A methionine on a helix of the target lies in the middle of the binding site, surrounded by largely nonpolar side chains. The target is the restriction system protein Mrr-like N-terminal domain-containing protein from Paenibacillus thiaminolyticus, and the binder is a 65-residue minibinder with four helices.

Target sequence: MGSMLKLPSNEVTAGMLVMMLYFLKNGLPSKDAYQKLADRLGLSAAQRNARMHRDQRLHWENRVQQAVRLLRDLGYLQPYVPGKNRGYWELSDEARALFDRIASVTA

Starting binder sequence: LEELLKVLRAVLKYLKENGISDDWVSSFAKFIKFVELGGSPDAFRKYLKKNGFDIEDFKSFVTGN

Here is the predicted structure of the unmutated complex.
């Protein structure tokens, strides 16, 4: 059971990611996203460095990828295009339009 | 829209439970209110006049800048 060091849920991680992608204005390399999300969600060093079972892969990176999948299923991220956007995450046009309405009312 | 509200409400709950800044929690709750109003600019402007919301403070927290 890999939940002794509790990580933010898929939904929490997805919600922070979608907001972060909007305000940074450009897409985000996955490596940068792992770090920035961990910073914003207050992850400890133990949470950031825990590995999945005997896997070399970090549990946190897997959680972020699950959140990316959730956002793609909802239509909020650009779809994965092999050979084009591996390791790079960007808001869909629909999601950007939604958040742009917020910016227009605060001007 | 309901799907976006689900993830945003989860973030708010997380921030409250983990003792994140009260100002951030308050600002985030106001952002969720905008989403609940269906993204209606007129309704949100009315809400802002009554309650205040600083999008630049919100942006700074989200980005870490």
């Amino acid at each position: 059971m890999g939940s002794m060091l509790k990580l933010p849920s898929n939904e929490v991680t997805a919600g922070m990611l979608v907001m972060m992608l909007y305000f940074l204005k450009n897409g985000l390399p996955s490596k940068d996203a792992y770090q920035k999300l961990a910073d914003r969600l207050g992850l400890s060093a133990a949470q950031r460095n825990a590995r999945m079972h005997r896997d070399q892969r970090l549990h946190w990176e897997n959680r972020v990828q699950q959140a990316v999948r959730l956002l793609r299923d909802l239509g909020y991220l650009q779809p994965y295009v092999p050979g084009k956007n591996r390791g790079y995450w960007e808001l869909s046009d629909e999601a950007r339009a939604l958040f742009d309405r917020i910016a227009s009312v605060t001007a | 829209l309901e799907e976006l509200l689900k993830v945003l409400r989860a973030v708010l709950k997380y921030l409250k439970e983990n003792g994140i800044s009260d100002d951030w929690v308050s600002s985030f709750a106001k952002f969720i209110k905008f989403v609940e109003l269906g993204g209606s600019p007129d309704a949100f402007r009315k809400y802002l006049k009554k309650n205040g919301f600083d999008i630049e403070d919100f942006k700074s927290f989200v980005t870490g800048n």

All structures and binding effects described here are predicted by computation, and none is measured. Each mutant carries one or two replacements in the binder and is ranked against the parent sequence, meaning the best design up to that point.

## Mutant 1

Suppose lysine 59 is changed to phenylalanine. Is binding predicted to drop?

Yes, it is predicted to drop, and the parent sequence stays. In helix 4, Lys59 lies against target Phe23, whereas the new ring meets target Thr106. Contacts shift elsewhere too, with binder Ala10 leaving target Glu11 and Val12, which suggests that the whole binder sits differently.

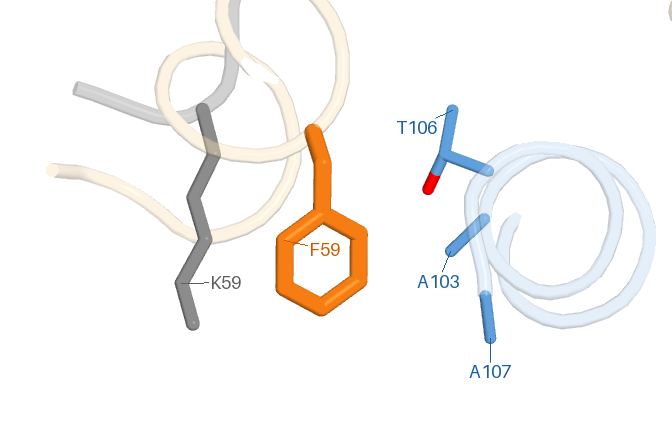
Lysine 59 (gray) to phenylalanine (orange) near target Ala103, Thr106 and Ala107 (blue), with the old binder laid onto the new pose. Dashes in these pictures mark polar contacts in a single prediction; the text counts only contacts that most of the models share.

## Mutant 2

Does changing leucine 8 to arginine damage binding?

It does: predicted binding suffers badly, and the replacement is dropped. Leu8 in helix 1 rests against the central methionine, target Met19, and the mutant has no reliable bound arrangement. Burying a charge against this nonpolar side chain is the likely problem.

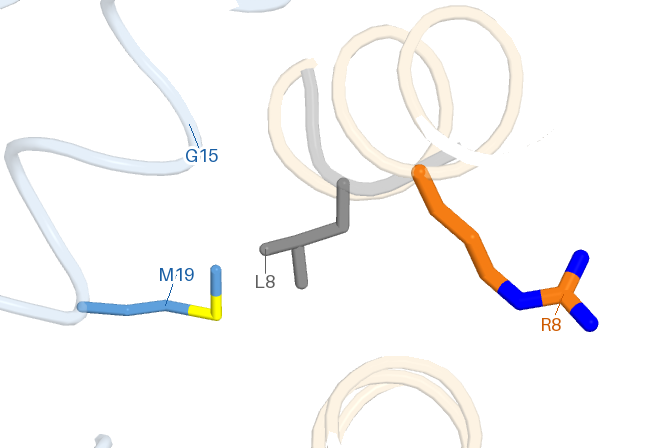
Leucine 8 to arginine, laid onto the earlier pose beside target Gly15 and Met19.

## Mutant 3

Compared with the parent sequence, does isoleucine 20 to phenylalanine improve binding?

Yes, predicted binding improves, and this becomes the parent sequence. Ile20, in a loop, has no consistent contact with the target, but Phe20 reaches target Leu41. The larger ring plausibly covers nonpolar surface that isoleucine cannot reach.

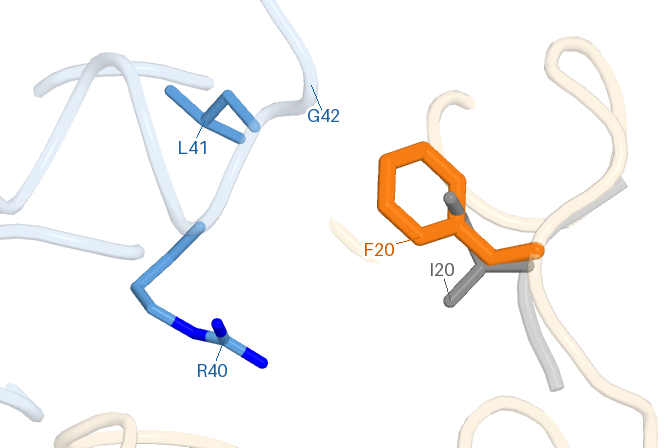
Isoleucine 20 to phenylalanine, with target Arg40, Leu41 and Gly42.

## Mutant 4

Assume leucine 4 to tryptophan is introduced. Is binding expected to fall?

Yes, it is expected to fall, so leucine stays. Leu4 in helix 1 touches target Tyr76 and Phe99. Tryptophan keeps Tyr76 and trades Phe99 for target Gly15, Val18 and Leu98, while binder Val7, Ala10 and Trp24 lose contacts. Its bulk may push them away from the target.

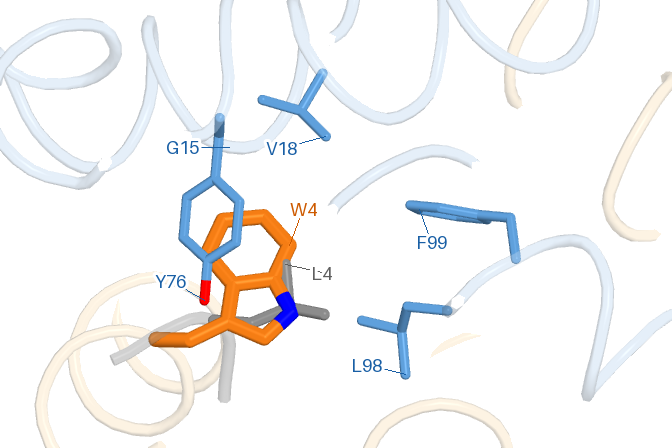
Leucine 4 to tryptophan, with target Gly15, Val18, Tyr76, Leu98 and Phe99.

## Mutant 5

Do tyrosine 14 to lysine and isoleucine 55 to glutamate together harm binding?

They do: modelled binding is far worse, and neither is kept. Tyr14 in helix 1 covers target Pro8, Val12 and Leu41 and hydrogen-bonds to that leucine's backbone. Ile55 in helix 4 meets target Phe23. With charges at both largely nonpolar patches, the binder cannot be placed with confidence, though either replacement could be responsible.

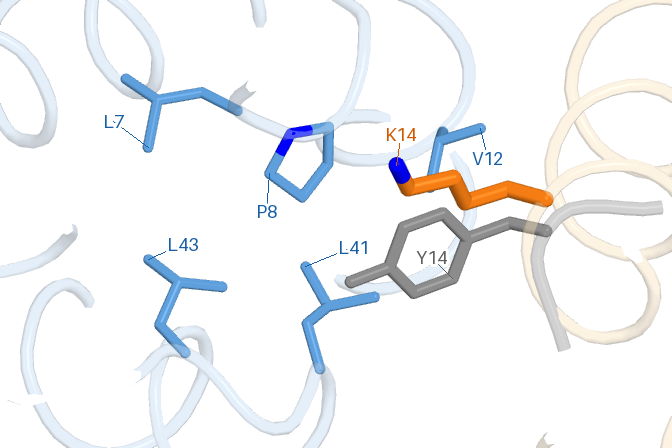
Tyrosine 14 to lysine, with target Pro8, Val12, Leu41 and Leu43.

## Mutant 6

Does a mutant with leucine 4 to arginine and valine 35 to arginine outdo the parent sequence?

No, predicted binding declines steeply, and both are discarded. Leu4 sits against target Tyr76 and Phe99, and Val35 in helix 2 against target Ile102. No convincing complex emerges with the arginines, probably because one or both bring charge to a hydrophobic contact.

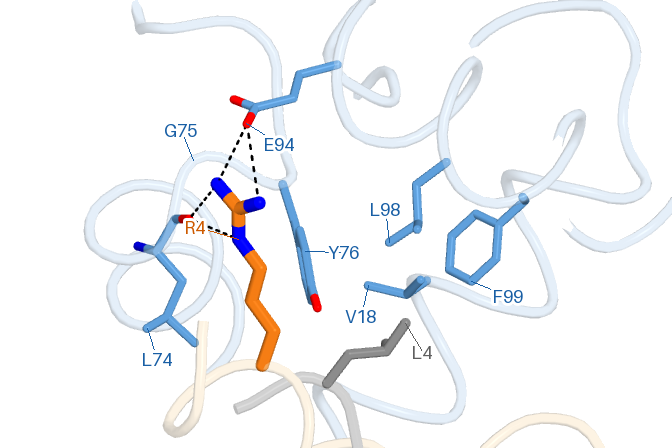
Leucine 4 to arginine, with target residues including Tyr76, Leu98 and Phe99.

## Mutant 7

If alanine 10 is changed to serine, is binding predicted to weaken?

No, it is predicted to stay level, and alanine remains. Ala10 in helix 1 fits against target Glu11 and Val12. Serine only grazes them, and binder Val7 loses target Gly15, but a small polar side chain appears tolerable here.

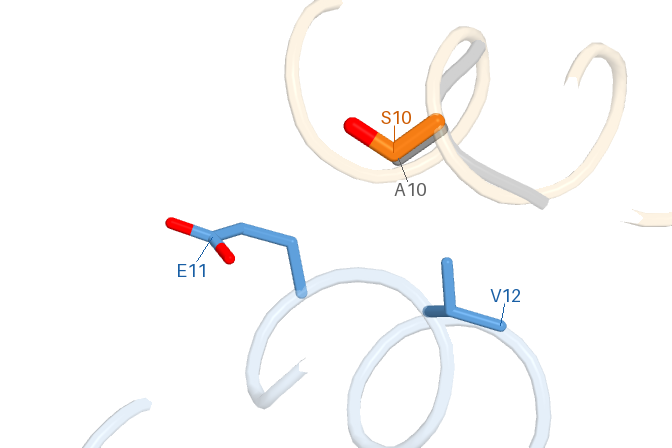
Alanine 10 to serine, with target Glu11 and Val12.

## Mutant 8

Is binding damaged by alanine 10 to tyrosine together with valine 62 to tyrosine?

It is: computed binding suffers severely, and the pair is dropped. Ala10 lies close to target Glu11 and Val12, while Val62 in helix 4 nestles among target Met19, Met20 and Phe23. The mutant's placement is uncertain, perhaps because one or both sites lack room for a ring.

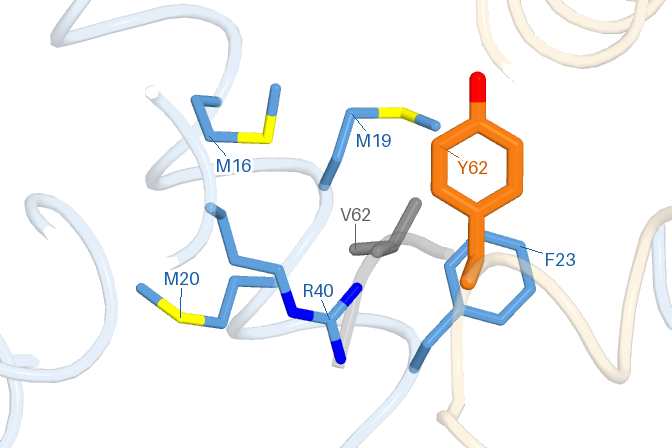
Valine 62 to tyrosine, with target Met16, Met19, Met20, Phe23 and Arg40.

## Mutant 9

Against the parent sequence, do leucine 48 to valine and aspartate 57 to glutamate improve binding?

Yes, predicted binding improves, and both are carried forward. Neither position, in helices 3 and 4 respectively, touches the target steadily before or after, and binder Thr63 loses target Phe23. The contacts do not explain the gain.

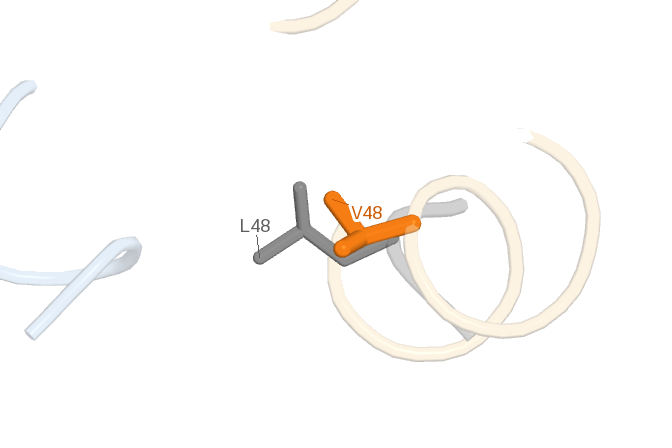
Leucine 48 to valine, with no target residue close enough to draw.

## Mutant 10

Assume glycine 38 to valine is introduced. Is binding predicted to drop?

No, it is predicted to hold level, and the parent sequence stands. Gly38, in a loop, just brushes target Arg101. Valine settles against target Ile102, and binder Val62 gains target Met16, yet the added nonpolar contact brings no clear benefit.

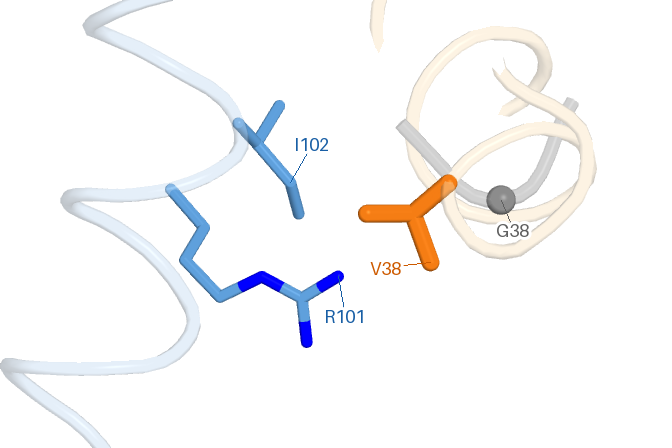
Glycine 38 to valine, with target Arg101 and Ile102.

## Mutant 11

Do tyrosine 14 to glutamate and phenylalanine 31 to isoleucine impair binding?

They do: predicted binding is much poorer, and neither is retained. In the parent sequence, Tyr14 supplies its ring contacts and its hydrogen bond to target Leu41, and Phe31 in helix 2 leans on target Met19. Without the two rings, no dependable complex is found. Both mutants lacking Tyr14 fare badly, which hints at its importance without isolating it.

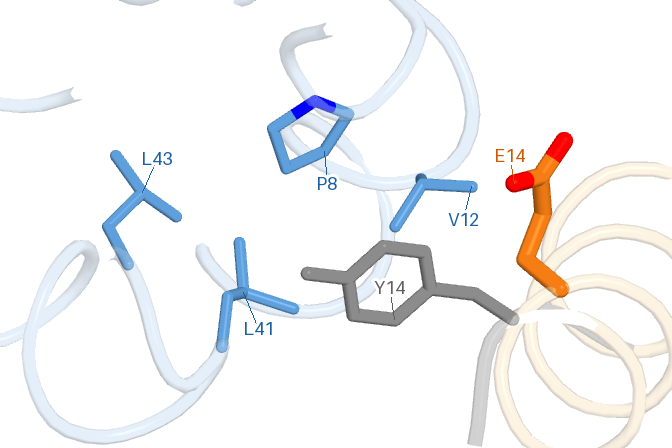
Tyrosine 14 to glutamate, laid onto the earlier pose beside target Pro8, Val12, Leu41 and Leu43.

## Mutant 12

Does phenylalanine 61 to tryptophan give better binding than the parent sequence?

No, predicted binding is on a par, and phenylalanine stays. Either residue in helix 4 makes a backbone hydrogen bond to target Arg40, a contact that should depend little on which ring is attached.

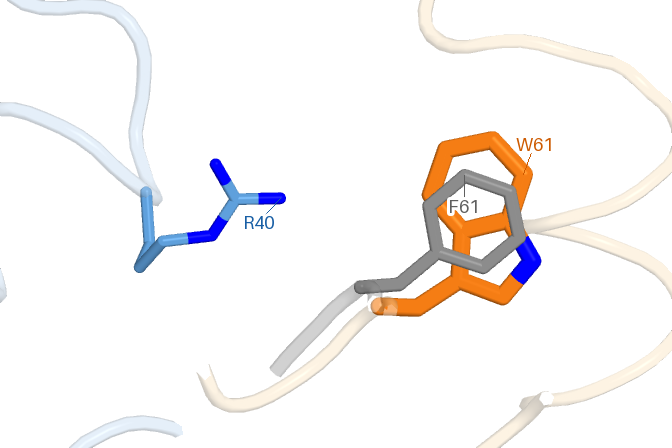
Phenylalanine 61 to tryptophan, with target Arg40.

## Mutant 13

Suppose phenylalanine 34 is changed to methionine. Is binding expected to fall?

No, it is expected to stay about the same, and the parent sequence is unchanged. Phe34 in helix 2 contacts target Ile102, Ala103 and Val105, while methionine contacts target Ile102 and Thr106. A flexible nonpolar chain seems an adequate substitute for the ring.

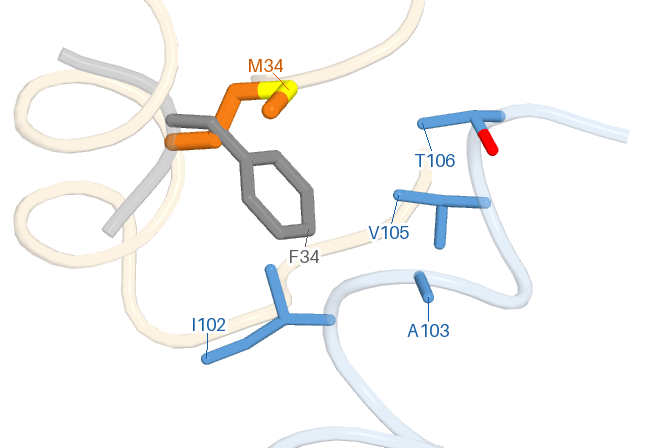
Phenylalanine 34 to methionine, with target Ile102, Ala103, Val105 and Thr106.

## Mutant 14

Does phenylalanine 44 to isoleucine damage binding?

It doesn't: predicted binding improves, and Ile44 joins the parent sequence. This helix 3 position keeps target Val105 and gives up target Thr106. Binder Leu1 loses its hold on target Leu98, but binder Phe28 gains target Met19 and Val62 gains target Met16. The smaller side chain may let the binder settle onto these methionines.

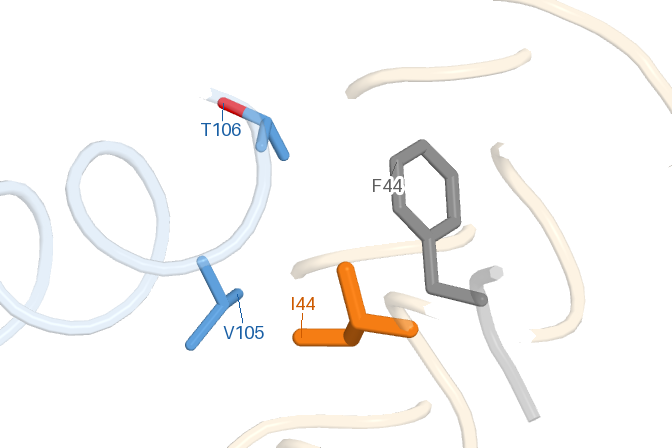
Phenylalanine 44 to isoleucine, with target Val105 and Thr106.

## Mutant 15

Relative to the parent sequence, is binding improved by phenylalanine 28 to glutamate with glycine 64 to asparagine?

No, modelled binding is comparable, and neither is adopted. Glu28 in helix 2 still touches target Met19, and loop position 64 still only skims target Arg40. Glutamate may offer its carbon atoms to the methionine while keeping its charge in water.

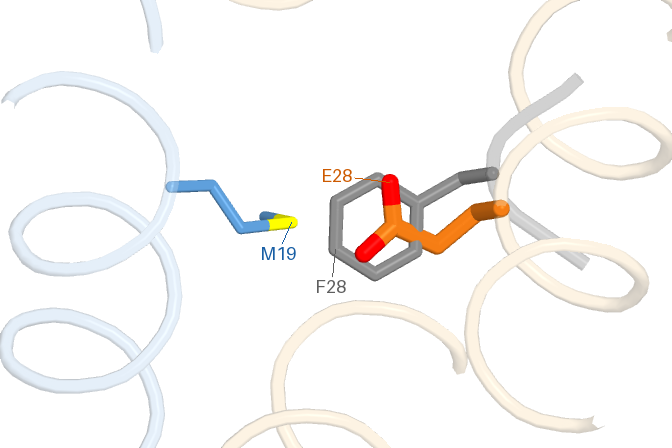
Phenylalanine 28 to glutamate, with target Met19.

## Mutant 16

If valine 62 is changed to isoleucine, is binding predicted to drop?

No, it is predicted to stay level, and valine remains. Both residues meet target Met19, Met20 and Phe23, although isoleucine loses target Met16. The site apparently accepts one more carbon without rewarding it.

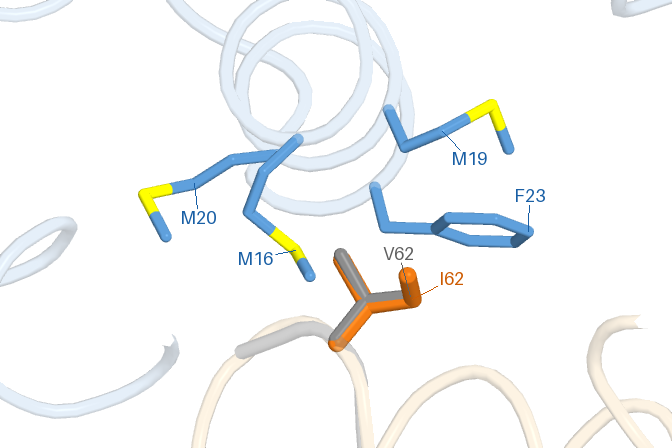
Valine 62 to isoleucine, with target Met16, Met19, Met20 and Phe23.

## Mutant 17

Do leucine 1 to serine and phenylalanine 58 to leucine harm binding?

They don't: computed binding improves, and both enter the parent sequence. At the binder's tip, Leu1 grazes target Tyr76 and Leu98, and serine grazes only the tyrosine. In helix 4, Leu58 keeps target Phe23 but loses target Met19, while binder Thr63 regains Phe23. A better fit around that ring is possible, but neither replacement can be credited alone.

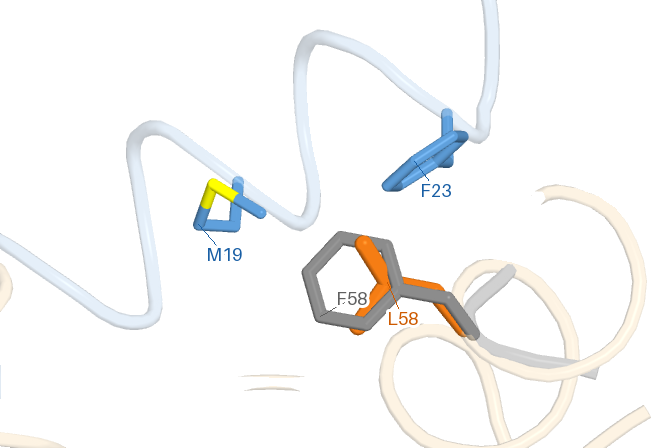
Phenylalanine 58 to leucine, with target Met19 and Phe23.

## Mutant 18

Compared with the parent sequence, does tryptophan 24 to tyrosine strengthen binding?

No, predicted binding is much the same, and tryptophan stays. Trp24 in helix 2 rests on target Met16. Tyrosine scarcely reaches that methionine and binder Val62 also loses it, suggesting that it need not be fully covered.

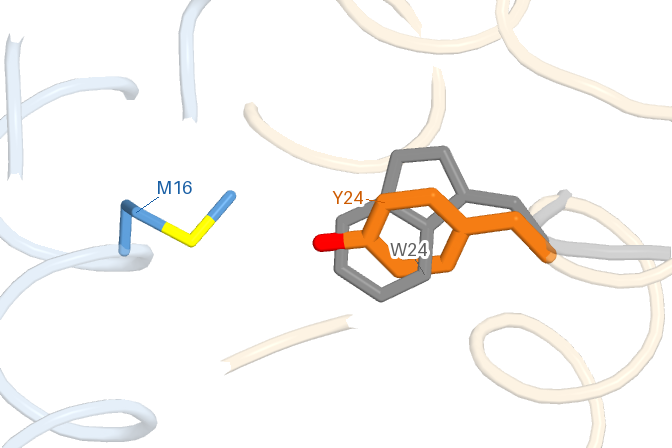
Tryptophan 24 to tyrosine, with target Met16.

## Mutant 19

Assume alanine 10 to valine and valine 48 to tyrosine are introduced. Is binding predicted to drop?

Yes, it is predicted to drop, and both are set aside. Val10 keeps target Glu11 but loses target Val12, and position 48 loses its faint contact with target Thr106. Binder Val7, Val11 and Pro41 also lose contacts. Extra bulk at either position may shift the binder.

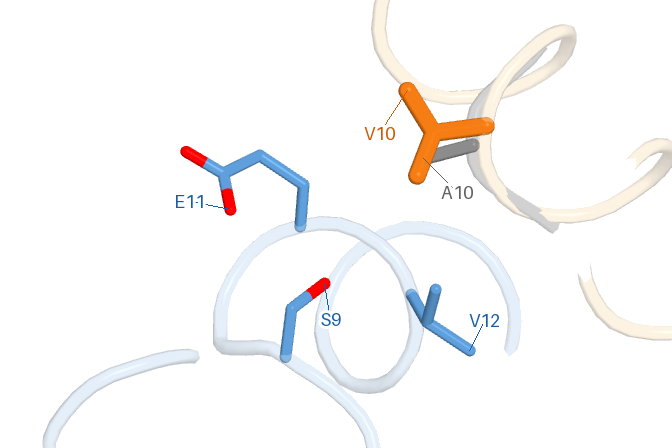
Alanine 10 to valine, with target Ser9, Glu11 and Val12.

## The resulting design

The best design is mutant 17, predicted to bind far better than the start. It carries leucine 1 to serine, isoleucine 20 to phenylalanine, phenylalanine 44 to isoleucine, leucine 48 to valine, aspartate 57 to glutamate and phenylalanine 58 to leucine.

Final binder sequence: SEELLKVLRAVLKYLKENGFSDDWVSSFAKFIKFVELGGSPDAIRKYVKKNGFDIEELKSFVTGN

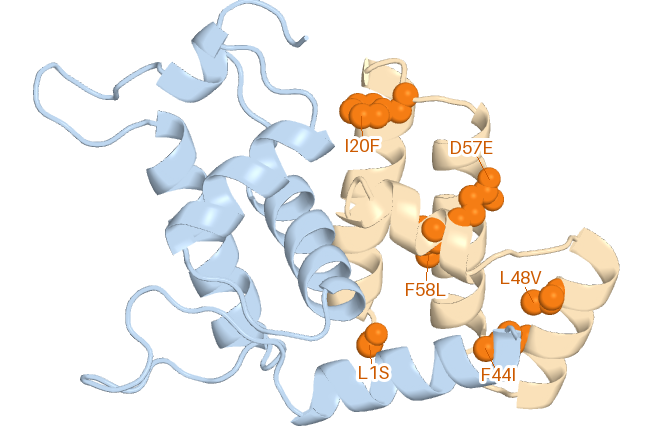
The final complex, with the target pale blue, the binder pale orange and side chains that differ from the start as orange spheres.

## What this target wants

The predictions favor a closely fitted nonpolar face. On binder helix 1, that means leucine at 4 against target Tyr76 and Phe99, leucine at 8 against target Met19, and a small residue at 10. Binder Val7 and Val11 complete this face but are never varied. Around target Leu41, the favored residues are aromatic: binder Phe20, and probably Tyr14 with its hydrogen bond.

Elsewhere the favored design uses moderately sized aliphatic side chains, with binder Ile44 against target Val105, and Ile55, Leu58 and Val62 around target Phe23. Binder Phe31, Phe34 and Val35 cover target Ile102. Positions 24, 34, 61 and 62 tolerate similar side chains, and position 28 even accepts glutamate in the pairing tested.

The predictions argue against arginine at binder position 8 and tryptophan at 4. Less certainly, because the replacements come in pairs, they also disfavor charges at 4, 14, 35 and 55 and large rings at 10 and 62. Overall they favor side chains sized to the available space, since added contact does not reliably improve predicted binding.